# Nanobody design against an Hpt domain-containing protein

The target was an Hpt domain-containing protein from Gammaproteobacteria.

Target sequence: MTDRFAQLKLKYTSTFAQKKQDLKSAWENKEMTVLENGLHKLAGSSGGYGFDELSVLCYQAMKLLDGYNPDNSNQLTEVLTQIFAILEKG

Starting nanobody, numbered sequentially along the chain: EVQLVESGGGLVQTGGSLRLSCTASGSNIESYRGGWYRQVPGTQYELVAGINRFGYITYEDSVKGRFTISRDNAKNTLYLQMNSLKPEDTGMYYCAGRFPGVPDDSWGQGTQVTVSS

A model of the two together, with the target as the first chain:
């Protein structure tokens, strides 16, 4: 009611379940190019719809994925888990 | 205190062009996350074009290829270049978004764009 972004969010969050499934599937199947592309799109769009934390997390995940190796896989998993939680909660 | 001031709206014929400007004061547009939004009276706001602090850009589907968002950090200004304007682009255009360290979203007063057939 007092947040002009509330109207914008309704349309955008209707896609969150699919976005979560697509990103989760890409990660589970180790389709890293698909995962990166999905994170890039989400990072670009989510801030404009008022999902600032989601945008930041997606950018962080992209940075970790760019330099992906065994040493950073736990950190990437933690960031992805936070992204999935936001997409689930919607 | 952050202020956003829009300018550049007006009346234009179908097929015409306008450039909207949004000048920020009280903070730096370089760190800004937001964009351009529009409303036809009696309808919901819609995102027209957004840019985050990393420079990632998104466009609403109906304006893709016709509108371009850009940022000039030296002038502390966000732009929306609108080409090939259509009557359905008519509305009040707002610059809005979030600056680091500012708890609330910032909104300008709006600038009217009217596209005649």
């Amino acid at each position: 009611m007092t947040d002009r972004f509330a109207q914008l969010k309704l349309k955008y969050t209707s896609t969150f379940a699919q976005k979560k499934q697509d990103l989760k599937s890409a990660w589970e199947n180790k389709e890293m190019t698909v995962l990166e592309n999905g994170l890039h799109k989400l990072a670009g769009s989510s801030g404009g719809y008022g999902f600032d934390e989601l945008s930041v997390l997606c950018y962080q995940a992209m940075k970790l994925l760019d330099g992906y190796n065994p040493d950073n896989s736990n950190q990437l998993t933690e960031v992805l888990t936070q992204i999935f939680a936001i997409l689930e909660k919607g | 205190e952050v202020q956003l001031v829009e300018s550049g709206g007006g009346l234009v014929q179908t097929g015409g062009s306008l450039r909207l400007s949004c000048t920020a004061s009280g903070s730096n547009i370089e760190s800004y996350r937001g964009g351009w939004y529009r409303q036809v009276p009696g309808t919901q706001y819609e995102l027209v074009a957004g840019i985050n602090r990393f420079g990632y850009i998104t466009y609403e589907d109906s304006v893709k290829g016709r509108f371009t968002i850009s940022r000039d950090n030296a002038k502390n200004t966000l732009y929306l270049q609108m080409n090939s304007l259509k009557p359905e682009d008519t509305g009040m255009y707002y610059c809005a978004g979030r600056f680091p360290g500012v708890p609330d979203d910032s909104w300008g007063q709006g600038t009217q764009v009217t596209v005649s057939s």

All structures and binding outcomes here are in silico predictions, not measurements.

## CDR1 and CDR2 against the target helices

The first mutant, Arg33→Tyr/Tyr56→Phe, was predicted to strengthen binding. The starting nanobody had no reliable docked position, whereas the mutant settled onto the target. Tyr33 in CDR1 lay against the target's Gly47 and Asp52, and Phe56 in CDR2 against its His40, Ala43, Gly44, Tyr59 and Met62. Glycine leaves the helix backbone exposed, which plausibly suits a flat ring. Both mutations were carried forward as the running best.

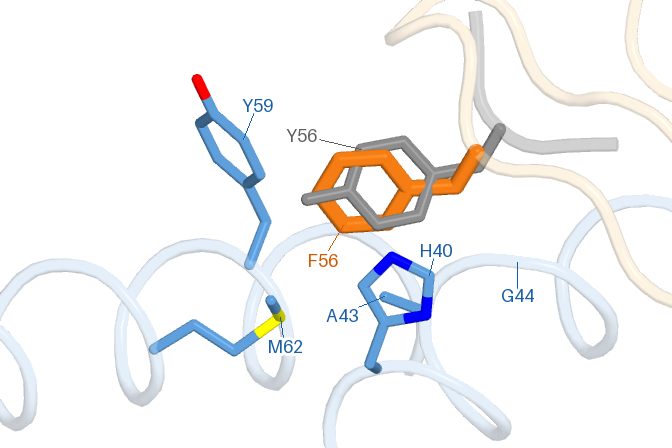
Tyr56→Phe beside target His40, Ala43, Gly44, Tyr59 and Met62, with the old side chain gray, the new one orange and target residues blue. These views use one predicted model apiece and draw its polar contacts as dashes; the description keeps to bonds found in a majority of the models.

With Tyr33→Ser/Ile57→Ser, predicted affinity fell. Ser33 still reached the target's Gly47 but no longer met Asp52. In CDR2, Ile57 had only grazed target His40, and Ser57 just brushed His40 and Gly44. Losing the ring at 33 seemed the likelier cause, though the pair was not separated.

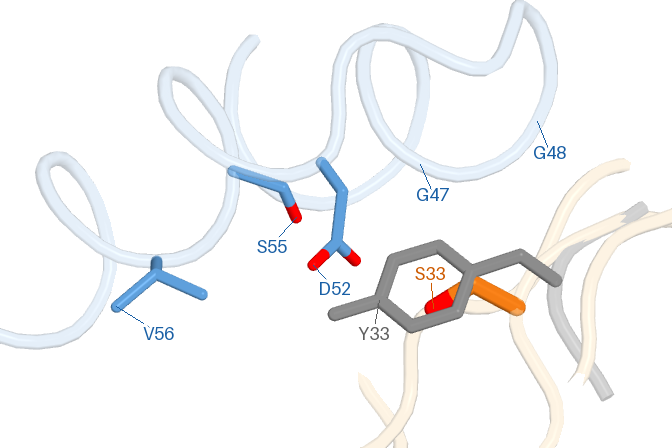
Tyr33→Ser with target Gly47, Gly48, Asp52, Ser55 and Val56.

## CDR3 near the target's N-terminus

Asp105→Phe was computed to be favorable and joined the running best. The aspartate had hydrogen-bonded to the target's Thr2, including its backbone, and rested on Phe5. Phenylalanine gave up those bonds but kept Phe5 and extended to Gly48 and Gly50, suggesting that covering this nonpolar patch was worth more. Elsewhere, binder Thr58 gained a hydrogen bond to the target's Gly44 backbone, while binder Asn52 lost its bond to target Ser55 and Trp107 left target Leu8.

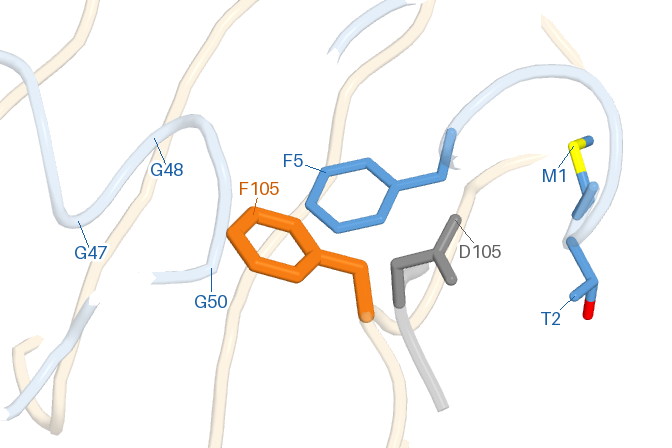
Asp105→Phe with target Thr2, Phe5, Gly48 and Gly50.

## Around the target's glycine-rich stretch

Tyr32→Met/Asn52→Phe was a poorer predicted binder than the running best. Tyr32 in CDR1 had only skimmed the target's Asp52, and methionine found no lasting partner. In CDR2, Phe52 replaced a hydrogen bond to the target's Ala43 backbone with packing on Gly47 and Gly48. Binder Tyr33 lost those same glycines, so the rings may have competed for one surface. Binder Thr58 also lost its bond to the target's Ser45 backbone, although Trp107 regained target Leu8.

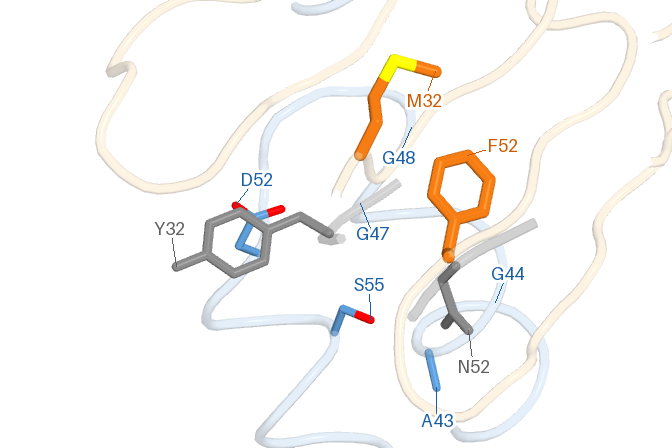
Asn52→Phe/Tyr32→Met with target Ala43, Gly47, Gly48 and Asp52.

Phe105→Val was predicted to weaken binding sharply. Where the ring had spanned the target's Phe5, Gly48 and Gly50, the mutant could not be placed with any certainty. Valine is also hydrophobic but is short and branched, so this site appeared to need reach and a broad face as well.

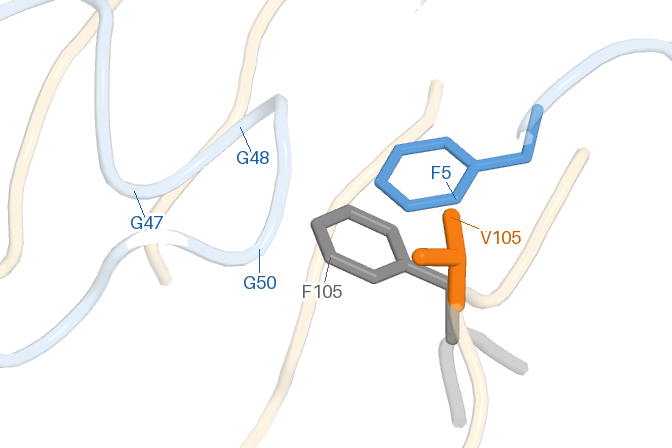
Phe105→Val with target Phe5, Gly47, Gly48 and Gly50.

## The surfaces around target Tyr59 and Phe5

Predicted affinity dropped steeply with Phe54→Gly. This CDR2 ring had rested on the target's Val56 and Tyr59, and without it no dependable complex emerged. The mutation removed a hydrophobic contact and probably loosened the loop too.

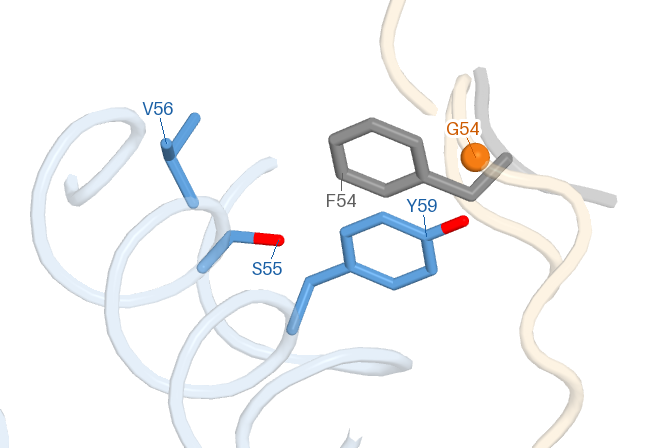
Phe54→Gly with target Ser55, Val56 and Tyr59.

The reversion Phe56→Tyr was disfavored by the calculation. Tyrosine touched the same target residues, His40, Ala43, Gly44, Tyr59 and Met62, and binder Tyr32 even gained packing on target Asp52. The contacts therefore did not explain the result. One possibility was the cost of placing a hydroxyl in a largely nonpolar site without a hydrogen-bond partner.

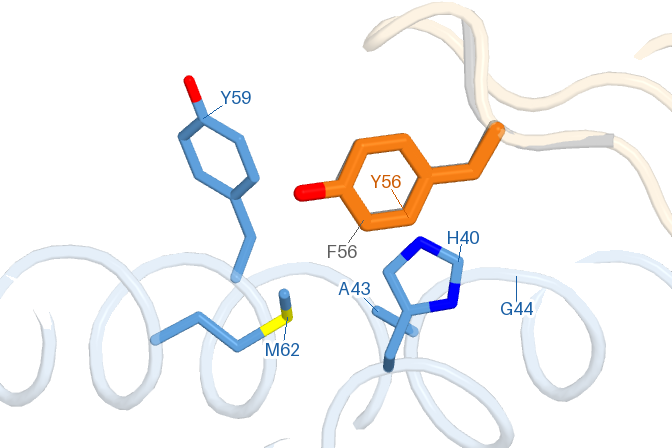
Phe56→Tyr with target His40, Ala43, Gly44, Tyr59 and Met62.

Phe56→Tyr/Phe105→Leu was a much poorer predicted binder. This time Tyr56 missed the target's Gly44, while Leu105 held Phe5 but reached neither Gly48 nor Gly50. Because Tyr56 alone had cost less, leucine probably added to the loss, consistent with a need for a flat ring at 105.

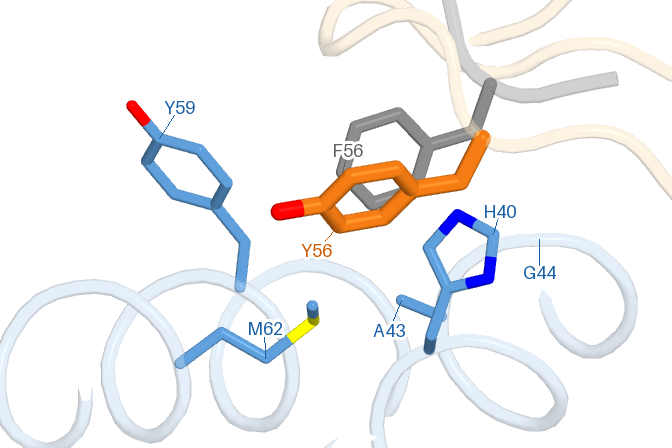
Phe56→Tyr, from the double mutant, with target His40, Ala43, Gly44, Tyr59 and Met62.

## CDR1 and CDR2 from target His40 to Met62

Tyr32→Phe/Thr58→Ser was computed to be strongly unfavorable. In the running best, Tyr32 lightly touched the target's Asp52, while Thr58 in CDR2 sat on Ser45 and hydrogen-bonded to the backbone of Gly44 and Ser45. The mutant had no trustworthy binding position. Removing just a hydroxyl and a methyl group was thus costly in the model, but no contacts were available to show why.

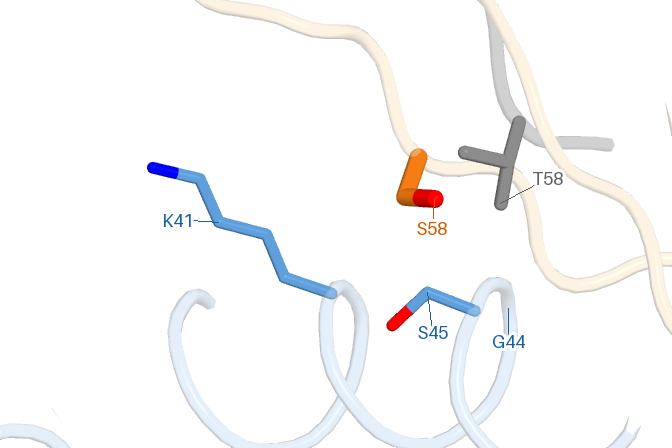
Thr58→Ser with target Lys41, Gly44 and Ser45.

Tyr33→Lys/Phe56→Met greatly weakened predicted binding, and again the docking was uncertain. Tyr33 had covered the target's Gly47 and Gly48, and Phe56 the site between its His40 and Met62. Flexible chains probably matched these surfaces less well than rigid rings, even with a positive charge potentially near target Asp52. The loss could not be divided between the mutations.

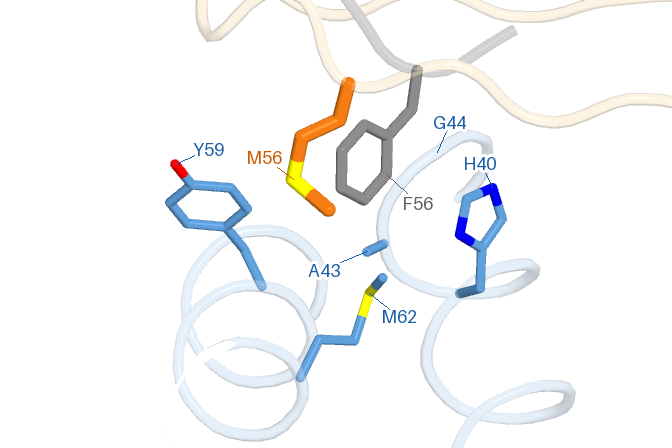
Phe56→Met with target His40, Ala43, Gly44, Tyr59 and Met62.

For Tyr32→Lys/Phe54→Ile, predicted affinity fell. Lys32 formed no persistent contact, and so no salt bridge to the target's Asp52, which tyrosine had grazed. Ile54 stayed on target Tyr59 but let go of Val56, suggesting that it covered too little of the patch. A new hydrogen bond from the binder's framework Tyr45 to target Arg4 did not compensate.

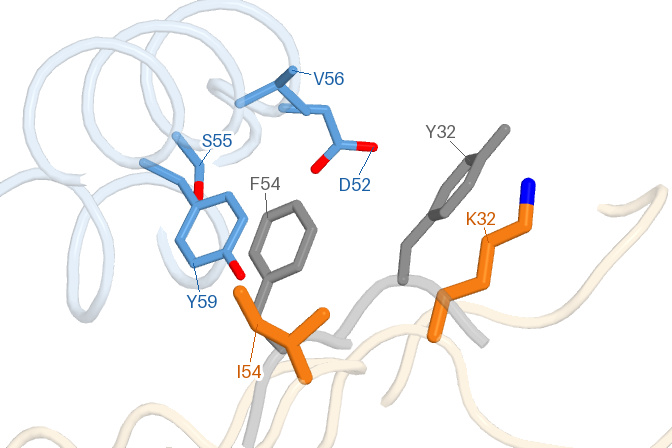
Phe54→Ile/Tyr32→Lys with target Asp52, Ser55, Val56 and Tyr59.

The single mutation Thr58→Gly was computed to be unfavorable. Threonine's packing on target Ser45 and its backbone hydrogen bonds gave way to glancing contact with the target's His40, Lys41 and Gly44, although binder Asn52 recovered its bond to target Ser55. A side chain at 58 appeared to help seat CDR2 against the helix.

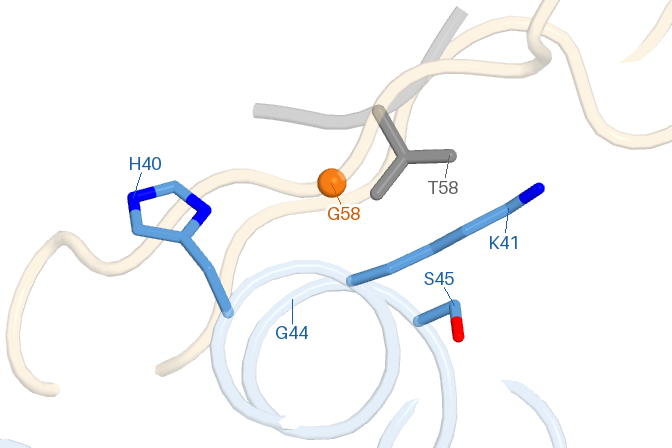
Thr58→Gly with target His40, Lys41, Gly44 and Ser45.

Tyr33→Asp/Phe54→Leu was heavily disfavored by the calculation. Asp33 kept the target's Gly47, lost Gly48 and brought a negative charge close to target Asp52, where repulsion was likely. Leu54 held neither Val56 nor Tyr59 of the target. The disturbance spread: binder Tyr37 and Thr58 lost their bonds to the target's Gly48 and Gly44 backbone, respectively, and binder Leu47 left target Tyr49. New packing of binder Arg98 on target Gly48 and Trp107 on target Leu8 did not offset this.

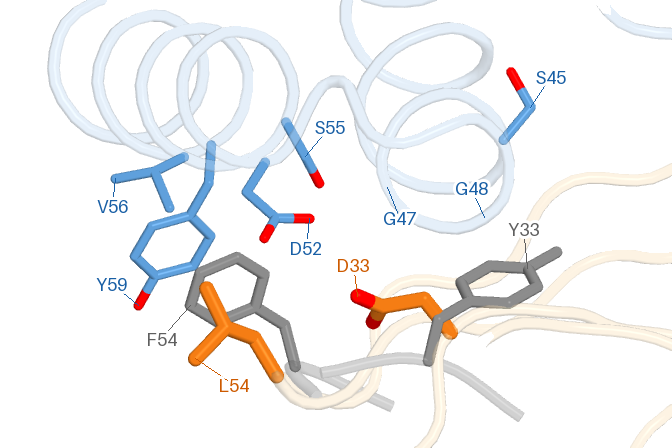
Tyr33→Asp/Phe54→Leu with target Gly47, Gly48, Asp52, Val56 and Tyr59.

Tyr33→Ala caused a large fall in predicted affinity. With a methyl group replacing the ring that had covered the target's Gly47 and Gly48, the nanobody no longer docked convincingly. This mutant isolated position 33 and supported the idea that the binder must supply bulk where the target has no side chains.

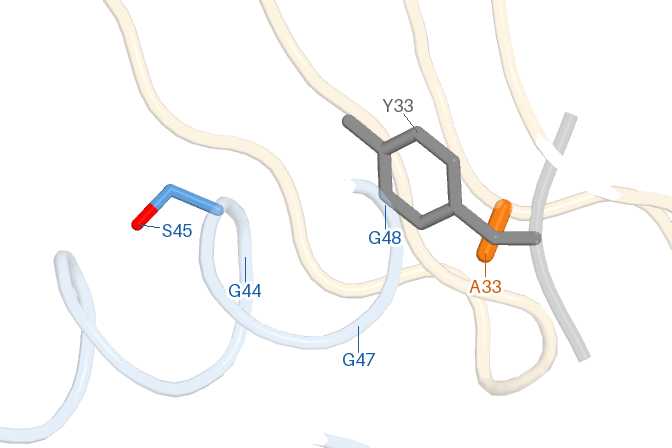
Tyr33→Ala with target Gly44, Ser45, Gly47 and Gly48.

## The backbone from target Ala43 to Gly48

Asn52→Met/Thr58→Ser was predicted to weaken binding. Met52 leaned on the target's Gly47 and Ser55 in place of asparagine's hydrogen bond to the Ala43 backbone. Ser58 lay against target Gly44 and Ser45 without threonine's hydrogen bonds. A docked complex survived, so serine at 58 did not always disrupt it, and its earlier pairing with Tyr32→Phe may have mattered.

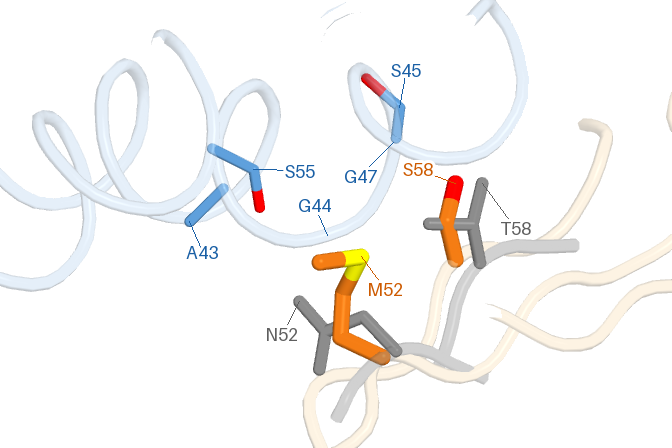
Asn52→Met/Thr58→Ser with target Ala43, Gly44, Ser45, Gly47 and Ser55.

On its own, Asn52→Met was also a poorer predicted binder. Methionine packed against the target's Gly44 and Gly47 but lost the bond to Ala43, and binder Thr58 exchanged its backbone hydrogen bonds for packing on target Gly44. Together with the Phe52 mutant, this suggested that a compact polar residue suited position 52 better than a larger hydrophobic one.

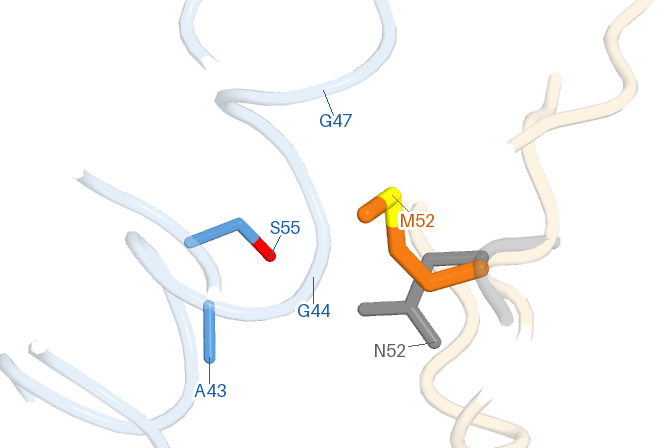
Asn52→Met with target Ala43, Gly44, Gly47 and Ser55.

With Tyr33→Phe/Val102→Leu, predicted affinity rose, and the mutant became the running best. Phe33 covered the target's Gly47 and Gly48 just as tyrosine had, and neither valine nor leucine at 102 in CDR3 made lasting contact with the target. Binder Thr58 again traded its hydrogen bonds for packing on target Gly44, so those bonds were apparently dispensable. The contacts did not account for the gain, which could have come from a less polar ring, a change in CDR3 shape or both.

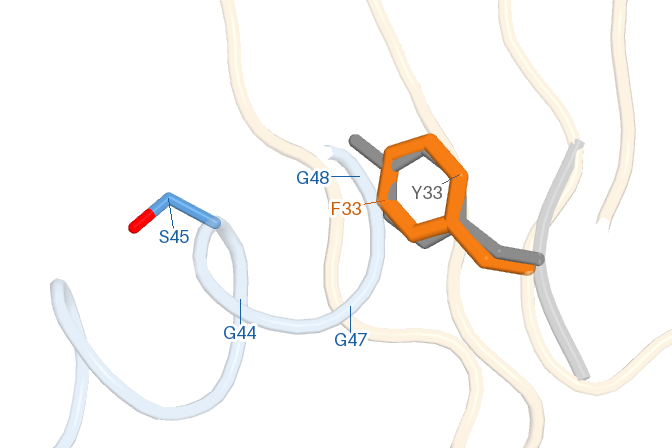
Tyr33→Phe with target Gly44, Ser45, Gly47 and Gly48.

## What the target wants from a binder

The best design overall carried Arg33→Phe/Tyr56→Phe/Val102→Leu/Asp105→Phe. It was a far better predicted binder than the starting nanobody, with moderate confidence in its modelled interface.

Final sequence: EVQLVESGGGLVQTGGSLRLSCTASGSNIESYFGGWYRQVPGTQYELVAGINRFGFITYEDSVKGRFTISRDNAKNTLYLQMNSLKPEDTGMYYCAGRFPGLPDFSWGQGTQVTVSS

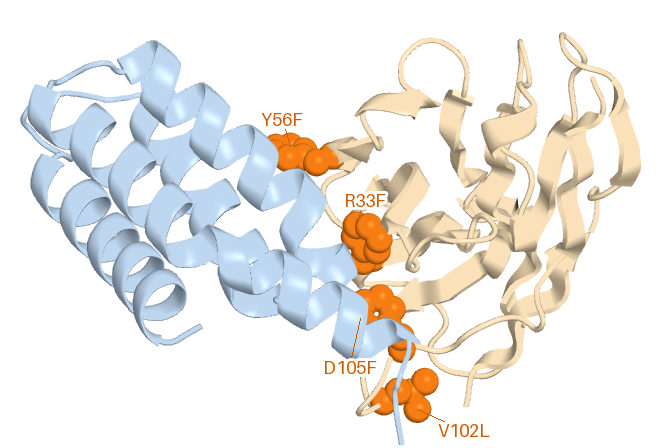
The final complex, with the target pale blue, the binder pale orange and side chains that differ from the start as orange spheres.

The predictions favored aromatic rings at binder positions 33, 54, 56 and 105. Phe33 covered the target's Gly47 and Gly48, and Phe54 its Val56 and Tyr59. Phe56 occupied the site formed by target His40, Ala43, Gly44, Tyr59 and Met62, while Phe105 joined target Phe5 to Gly48 and Gly50. Phenylalanine was preferred to tyrosine at 56, but at 33 that preference could not be separated from Leu102.

Among these rings, the calculation favored keeping compact polar residues. Binder Asn52 hydrogen-bonded to the target's Ala43 backbone and Ser55, and binder Thr58 packed on target Gly44 and Ser45. Every mutant that changed binder Tyr32 was disfavored, though none changed it alone.

Other contacts came from residues that were never varied, so their importance remained untested. Arg98 in CDR3 formed a salt bridge with target Asp52. In the framework, Tyr37 lay on target Leu8 and bonded to the Gly48 backbone, Tyr45 met target Arg4 and Leu8, Leu47 rested on target Tyr49, and Trp107 touched target Arg4 and Phe5.

The predictions argued against small or aliphatic replacements for the binder's rings, bulky hydrophobic residues at its position 52, glycine at 58, and charge at 33, especially a negative one beside the target's Asp52. Above all, they favored flat, nonpolar side chains laid over the target's exposed glycines and the neighboring hydrophobic patches.